The target was a bacterial GIY-YIG domain-containing protein, or possibly one domain of it: MANRTYYVYLLSNKSGSVLYVGVTNDLQRRVLEHKSGYNPGSFTSRYKVHKLVWWEELPSPEEAIAREKQLKGGSRARKVQLIQAHNPQWLDLSQGWYD

The starting binder was a nanobody, numbered here sequentially along its chain: QVQLVESGGGLVQAGGSLRLSCAASGIISNIVLYGWYRQAPGKERELVAGIFVKTGSTYYADSVKGRFTISRDNAKNTVYLQMNSLKPEDTAVYYCAATSLGRRPTTYWGQGTQVTVSS

Co-folded model of the target and the binder:
């Protein structure tokens, strides 16, 4: 079996005022689901939280779920620090993925 | 593990053009974004242009839109910044940067190249 990559990721709204933490094994598909409003009752659909601003790769689902819980339970300031360390302009890192 | 080497800076008169180059070497497979930053004396470093590795999609700061063009030669692993219609306010040290996201997110920086635009 091939090793599988897991992703913990952050989305923001346009202004960066609202953040979302997610986990997936298929980042490109999951980000498309957020942007398209695949689940219209979801938090990200309701608050237009669709800009991919950060991610981290993990080698197992257990590590990814633990990391997701850590980030969800952590401060906004900590999540902002992760974003600004390597994406200080808060660019949508998925730009062009769906053109 | 990524080295970035800038070249092409210099002195140019207002209205002129320069082309900056950034050669990337090392383990570049996880780079998601190359960018050109600039920093003038007494000012914060700002991202002026970026290019996404996967798609070739680009970003430009408002102050340089229509004048600067970022591009990449995949075969040479080299990123370019074509700077046209230069103004004195474009004077700065220009830095190439590479953003890696993966197991250990990292930004790699070149040493910078000076661009001076005289009136």
């Amino acid at each position: 079996m091939a090793n599988r990559t897991y992703y913990v990721y952050l989305l923001s709204n346009k202004s960066g005022s609202v953040l979302y933490v997610g986990v997936t094994n298929d980042l490109q598909r999951r980000v498309l689901e957020h942007k398209s409003g695949y689940n219209p009752g979801s938090f990200t659909s309701r608050y237009k939280v669709h800009k991919l601003v950060w991610w981290e790769e993990l080698p197992s689902p257990e590590e990814a779920i633990a990391r997701e819980k850590q980030l969800k339970g952590g401060s906004r300031a900590r999540k902002v620090q992760l974003i600004q360390a390597h994406n200080p302009q808060w660019l949508d890192l998925s730009q062009g993925w769906y053109d | 593990q990524v080295q970035l080497v800038e070249s092409g800076g210099g002195l140019v008169q207002a209205g002129g053009s320069l082309r900056l180059s950034c050669a990337a070497s090392g383990i570049i497979s996880n780079i998601v974004l190359y960018g050109w930053y600039r920093q003038a004396p007494g000012k914060e470093r700002e991202l002026v242009a970026g290019i996404f590795v996967k798609t070739g999609s680009t970003y430009y700061a408002d102050s340089v839109k229509g004048r600067f063009t970022i591009s990449r030669d995949n075969a040479k692993n080299t990123v370019y910044l074509q700077m046209n219609s230069l103004k004195p306010e474009d004077t700065a040290v220009y830095y190439c940067a590479a953003t890696s996201l993966g197991r250990r997110p990292t930004t790699y920086w070149g040493q910078g190249t000076q661009v001076t635009v005289s009136s």

The site centred on the target's strand from W54 to L58 and its stretch from the helical H86 to W97. The binder's CDR3 lay against the strand and H86, with CDR1 residue V32 also resting on target W55. CDR2 covered target L91, L93 and Q95 to W97 and reached Q28. All structures and effects on binding described here came from computer prediction, with none measured in a laboratory.

The first design carried K54->R in CDR2 and ranked higher than the start. Like the lysine, the arginine hydrogen-bonded to target Q28, but it also packed on target W97. Its flat guanidinium group suits an aromatic neighbour, which probably explained the gain. This design became the running best.

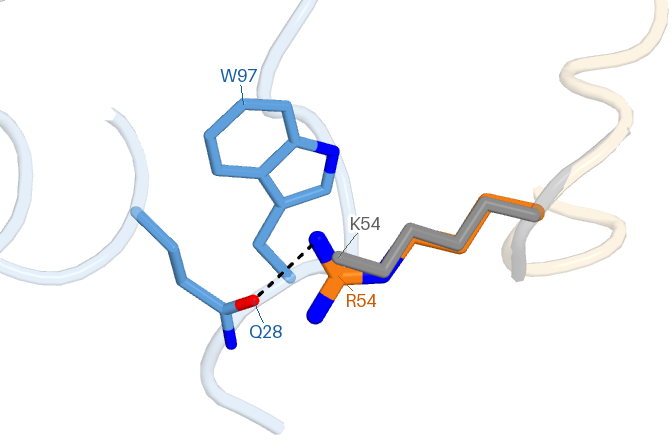
Binder edit K54->R beside target Q28 and W97, with the old side chain gray, the new one orange and target residues blue, as in all the close-ups. These views use one predicted model apiece and draw its polar contacts as dashes; the discussion ignores those that don't recur across predictions.

Combining V32->A in CDR1 with L101->K in CDR3 gave a far poorer predicted binder. Both original side chains had packed on target W55, and the variant could not be placed reliably on the target. Shrinking one and charging the other plausibly stripped W55 of its nonpolar cover, although their separate effects were unknown.

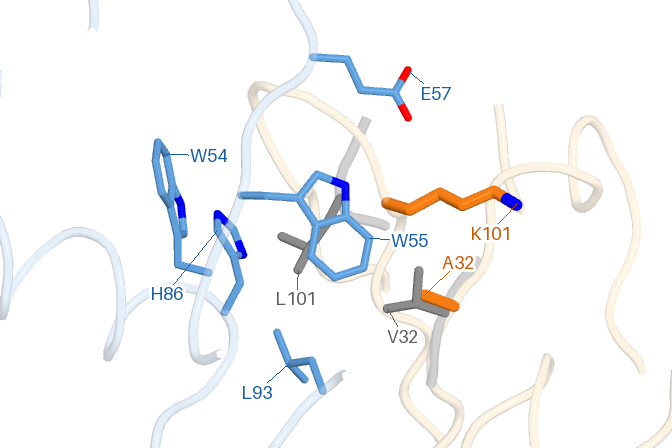
Binder edits L101->K and V32->A, laid onto the earlier design's pose, with target W54, W55, E57, H86 and L93.

With T99->V in CDR3, the design ranked far lower. The threonine had packed on target H86, whereas the valine hardly reached it. The two are almost the same size, so the threonine's hydroxyl may have helped to position the loop against the histidine.

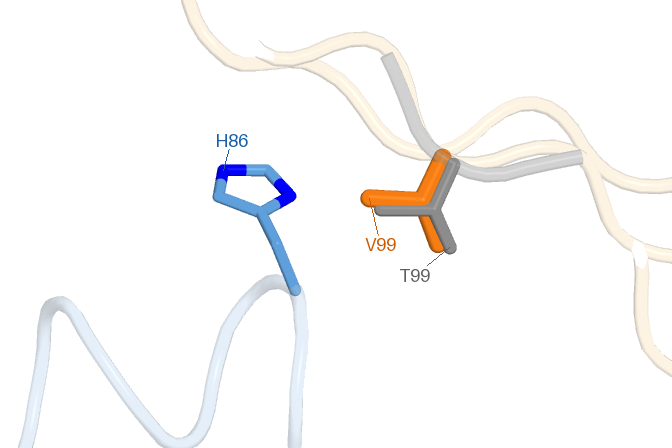
Binder edit T99->V beside target H86.

A design with V53->T in CDR2 and L101->F in CDR3 was expected to be a much stronger binder. Position 53 had no lasting target contact with either residue. The phenylalanine kept the leucine's packing and backbone hydrogen bond with target W55, and added packing on W54, H86 and L93. A broad ring suits such a largely aromatic patch and was the likelier cause, though neither edit was tried alone. Both were carried forward in the new running best.

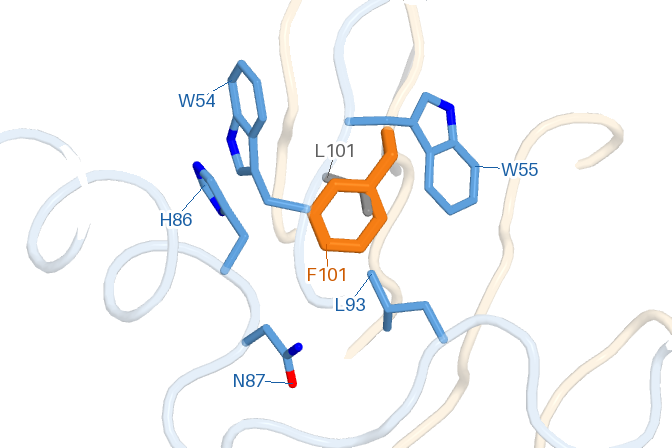
Binder edit L101->F among target W54, W55, H86, N87 and L93.

The CDR2 edit T55->N left the ranking about the same. The threonine had hydrogen-bonded to the backbone of target Q95 and packed on G96 and W97; the asparagine kept G96 and hydrogen-bonded to target D99 instead. Nearby, binder S57 gained a hydrogen bond to Q95, while R54 and T58 lost theirs to the target. Gains and losses apparently cancelled, and the edit was not kept.

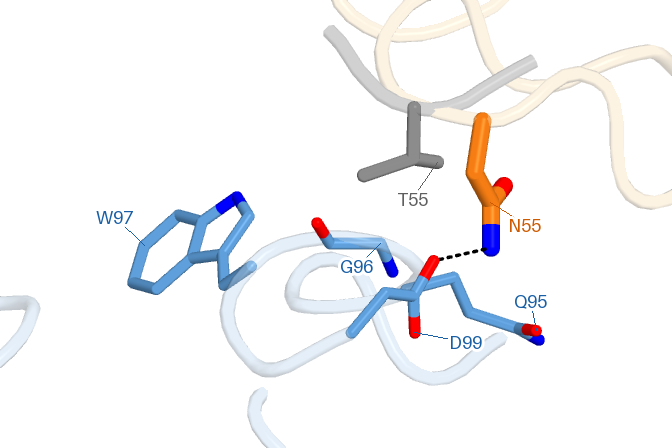
Binder edit T55->N with target Q95, G96, W97 and D99.

Pairing T55->N with R104->I in CDR3 also produced a comparable predicted binder. The asparagine again exchanged target Q95 and W97 for D99, and binder Y59 gained a hydrogen bond to target Q89. Neither residue at position 104 held a target contact, and the running best stood.

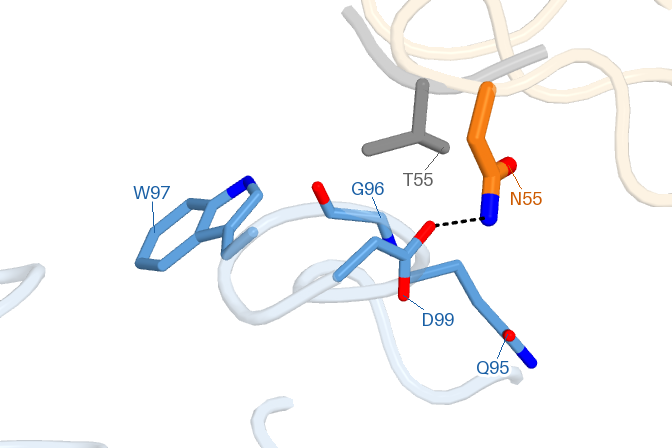
Binder edit T55->N near target Q95, G96, W97 and D99.

S100->T in CDR3 made little difference to the ranking. Neither serine nor threonine engaged the target consistently, and the loop seemed to accept an extra methyl group on this small polar residue.

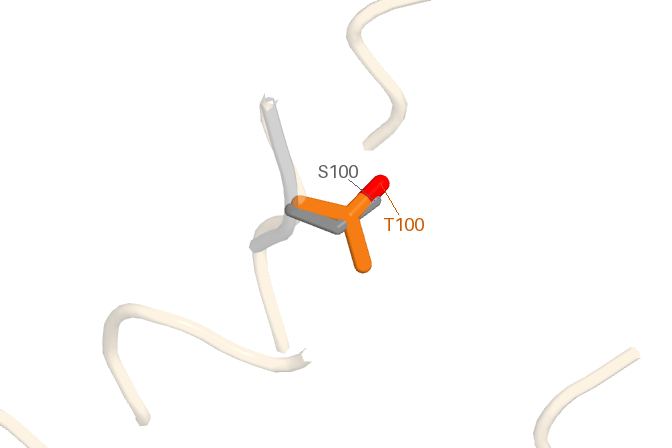
Binder edit S100->T, with no target residue close enough to be drawn.

When T55->N was combined with S100->I, the design was expected to be a much weaker binder. The asparagine bonded to target D99 as before, and the isoleucine had no stable target contact. Despite some new contacts elsewhere, binder V32 lost target W55, F52 lost L93 and R54 lost its bond to Q28. Because T55->N alone had been neutral, suspicion fell on the isoleucine, whose nonpolar bulk beside F101 may have shifted the pose.

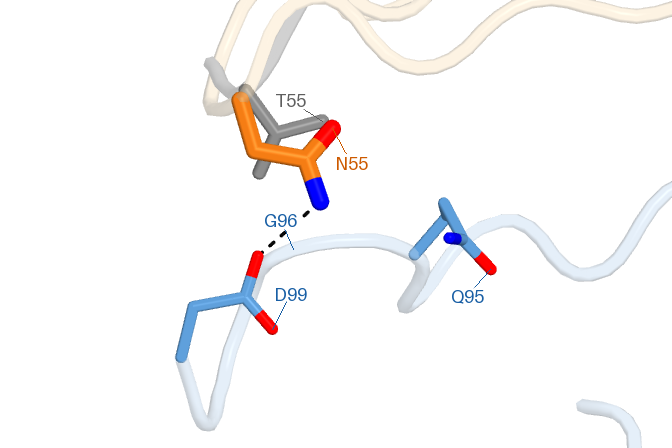
Binder edit T55->N with target Q95, G96 and D99, the old binder laid onto the new pose.

On its own, R104->I ranked level with the running best. Position 104 stayed clear of the target before and after, which probably explained why losing a charge there mattered so little.

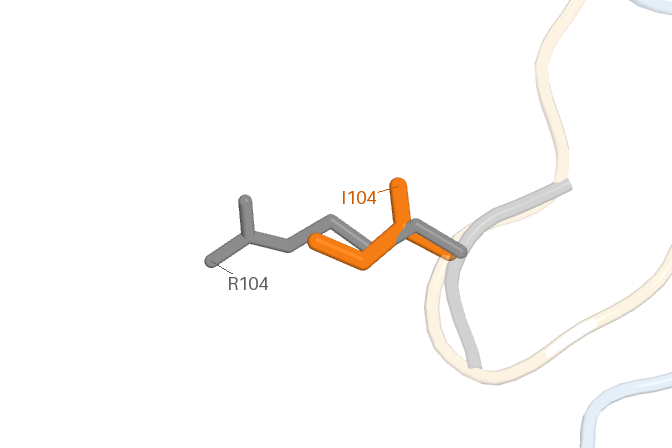
Binder edit R104->I, with no target residue near enough to be drawn.

P105->T in CDR3 gave a much poorer predicted binder. The proline had packed on target W54 and H86, with a backbone hydrogen bond to H86. The threonine kept the H86 contacts and hydrogen-bonded to the backbone of target W55, but no longer packed on W54. The new bond evidently did not make up for the proline ring, which both offers a nonpolar surface and restrains the backbone.

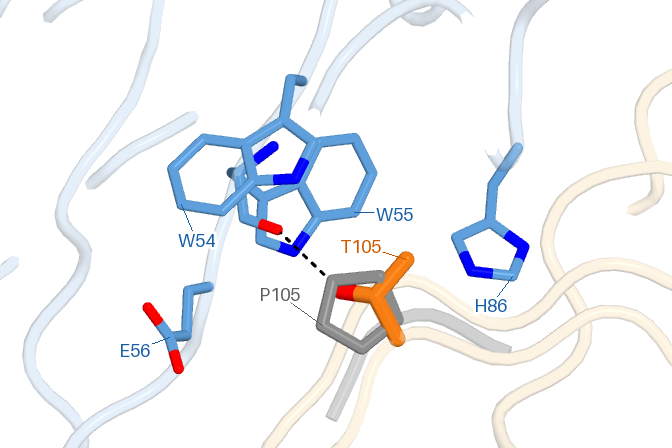
Binder edit P105->T with target W54, W55, E56 and H86.

The design with S57->H in CDR2 ranked about the same as the running best. The histidine retained the serine's packing on target Q95, added G96 and hydrogen-bonded to target D99. Binder T58 meanwhile lost its backbone bond to Q95, so reaching D99 again looked like an even trade.

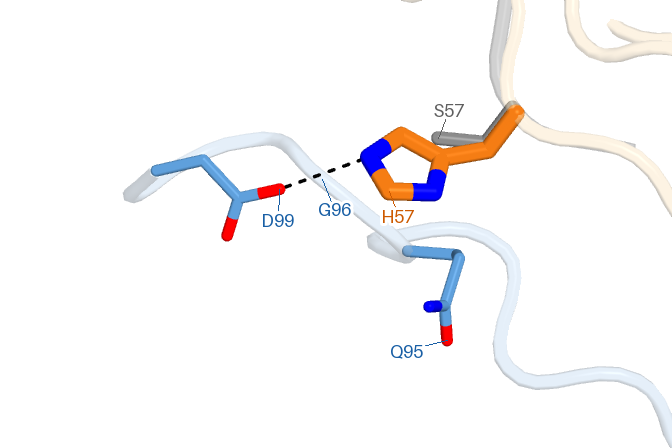
Binder edit S57->H with target Q95, G96 and D99.

Predicted binding was essentially unchanged by T58->N in CDR2. Both residues hydrogen-bonded to target Q95 through their backbone, an interaction that need not depend on the side chain.

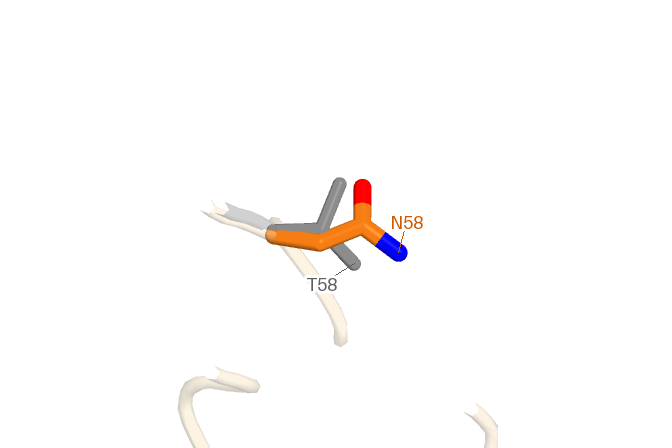
Binder edit T58->N, with no target residue close enough to be drawn.

Together, V32->I and R104->I ranked far lower. The isoleucine at position 32 kept the valine's packing on target W55 and extended to L93, while position 104 remained out of contact. R104->I alone had been neutral, which pointed to V32->I or to the combination, but the contacts did not explain the drop.

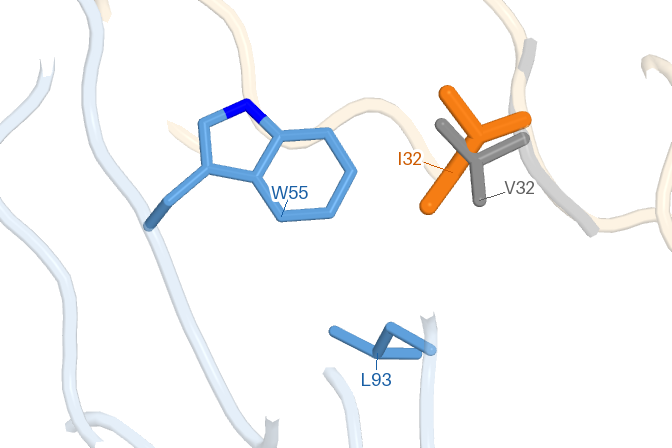
Binder edit V32->I beside target W55 and L93.

The CDR3 edit T106->V was expected to give a weaker binder. Threonine and valine alike only grazed target H86, though binder T55 lost its packing on target W97. With size nearly unchanged, the missing hydroxyl was a possible cause, perhaps through an effect on loop shape.

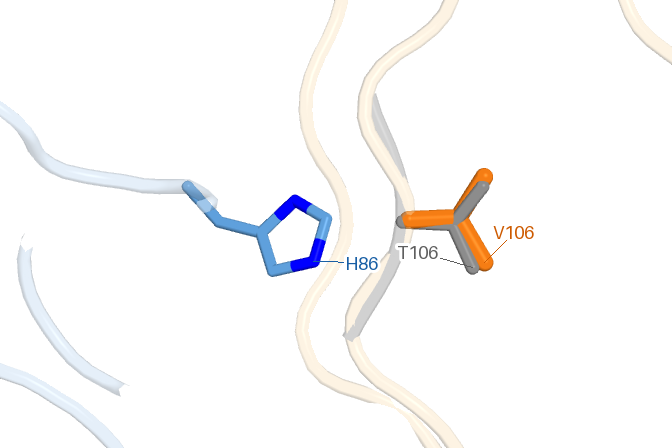
Binder edit T106->V beside target H86.

P105->L produced a far poorer predicted binder. The leucine preserved the packing on target W54 and the backbone bond to H86, but stopped packing on H86, and binder G102 lost its backbone pairing with target E57. Since polar and nonpolar replacements had both cost heavily, the proline's particular shape and rigidity seemed to be what mattered.

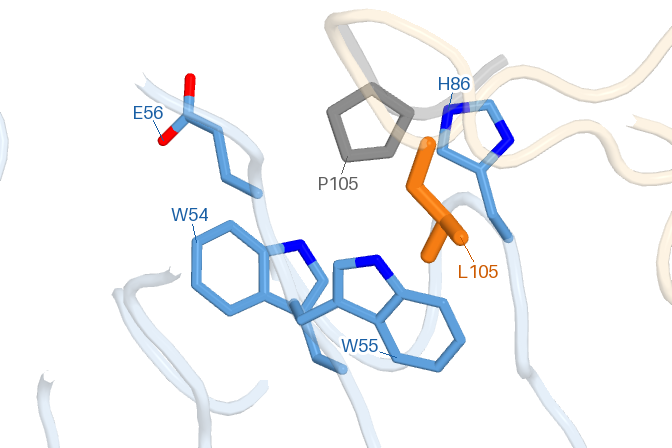
Binder edit P105->L with target W54, W55, E56 and H86.

With T106->I, the design ranked far lower. The threonine had only brushed target H86, yet the variant had no dependable predicted placement. Isoleucine lacks the hydroxyl, as valine does, and is bulkier, so this fitted a preference for a small polar residue supporting the loop.

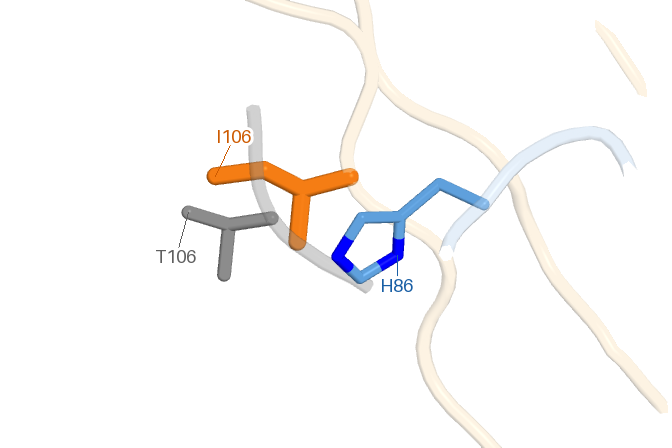
Binder edit T106->I with target H86.

Combining V32->I with T55->N gave a predicted binder on a par with the running best. The isoleucine again packed on target W55 and L93, and the asparagine bonded to D99. Binder Y59 engaged target Q89, while R54 lost Q28, and S57 and T58 lost contacts with Q95. Isoleucine could therefore be accommodated at position 32, and the earlier drop appeared to depend on the accompanying edit.

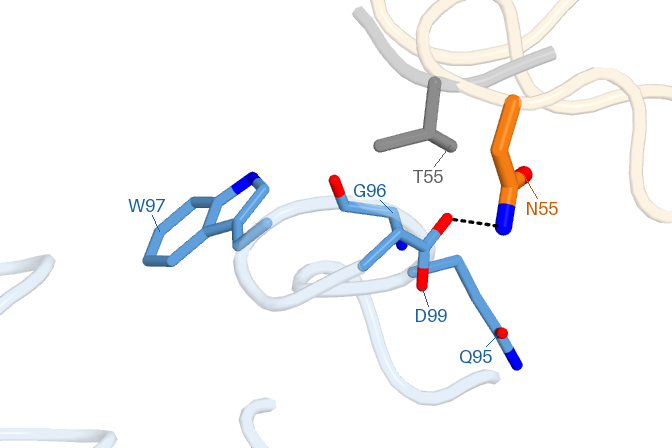
Binder edit T55->N alongside target Q95, G96, W97 and D99.

A design with S57->D and F101->Y also ranked about the same. The aspartate still packed on target Q95 but sat near the like charge of target D99. The tyrosine kept the phenylalanine's contacts with target W54, W55 and L93, and replaced packing on H86 with a hydrogen bond to its backbone. Binder Y59 and P105 gained contacts, while T55 and T58 lost some. Either edit might have masked an effect of the other, and neither was kept.

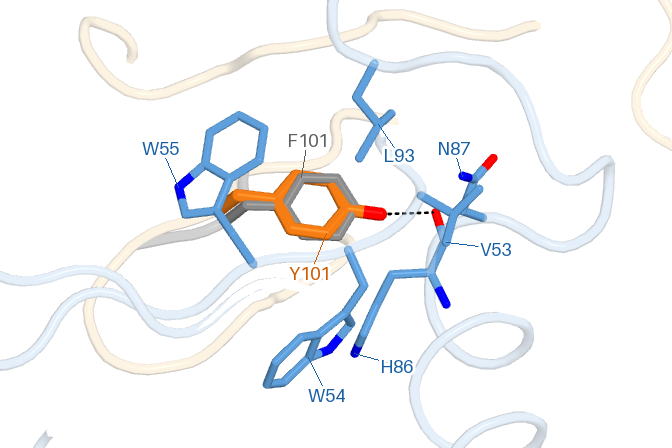
Binder edit F101->Y among target V53, W54, W55, H86, N87 and L93.

The best design overall carried V53->T, K54->R and L101->F, and it ranked far higher than the start, with a confidently predicted interface: QVQLVESGGGLVQAGGSLRLSCAASGIISNIVLYGWYRQAPGKERELVAGIFTRTGSTYYADSVKGRFTISRDNAKNTVYLQMNSLKPEDTAVYYCAATSFGRRPTTYWGQGTQVTVSS

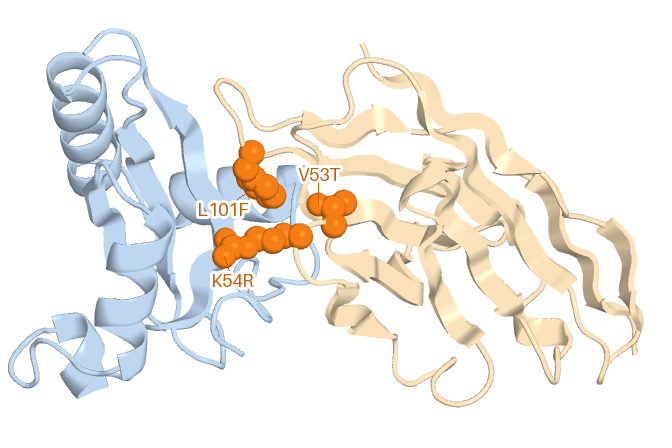
The whole final complex, with the target pale blue, the binder pale orange and the side chains that differ from the start as orange spheres.

For this target, the predictions favored an aromatic ring at binder position 101, set among target W54, W55, H86 and L93, with valine at position 32 also covering W55. Around that ring they favored an otherwise unchanged CDR3. Binder T99, P105 and T107 met target H86, G102 paired with the backbone of E57, and R103 formed a salt bridge with E63. In CDR2 they favored arginine at position 54, reaching target Q28 and W97, alongside the untested F52 on L91, L93 and Q95. Positions 55, 57 and 58 accepted other polar residues without benefit, and position 104 accepted isoleucine.

The predictions argued against replacing binder P105, exchanging T99 or T106 for nonpolar residues, or shrinking position 32 while charging position 101. They also gave reason for caution with a bulky residue at position 100 and with isoleucines at 32 and 104 together. The CDR3 that ranked best combined a large aromatic anchor with a proline and small hydroxyl-bearing residues that probably held it in place.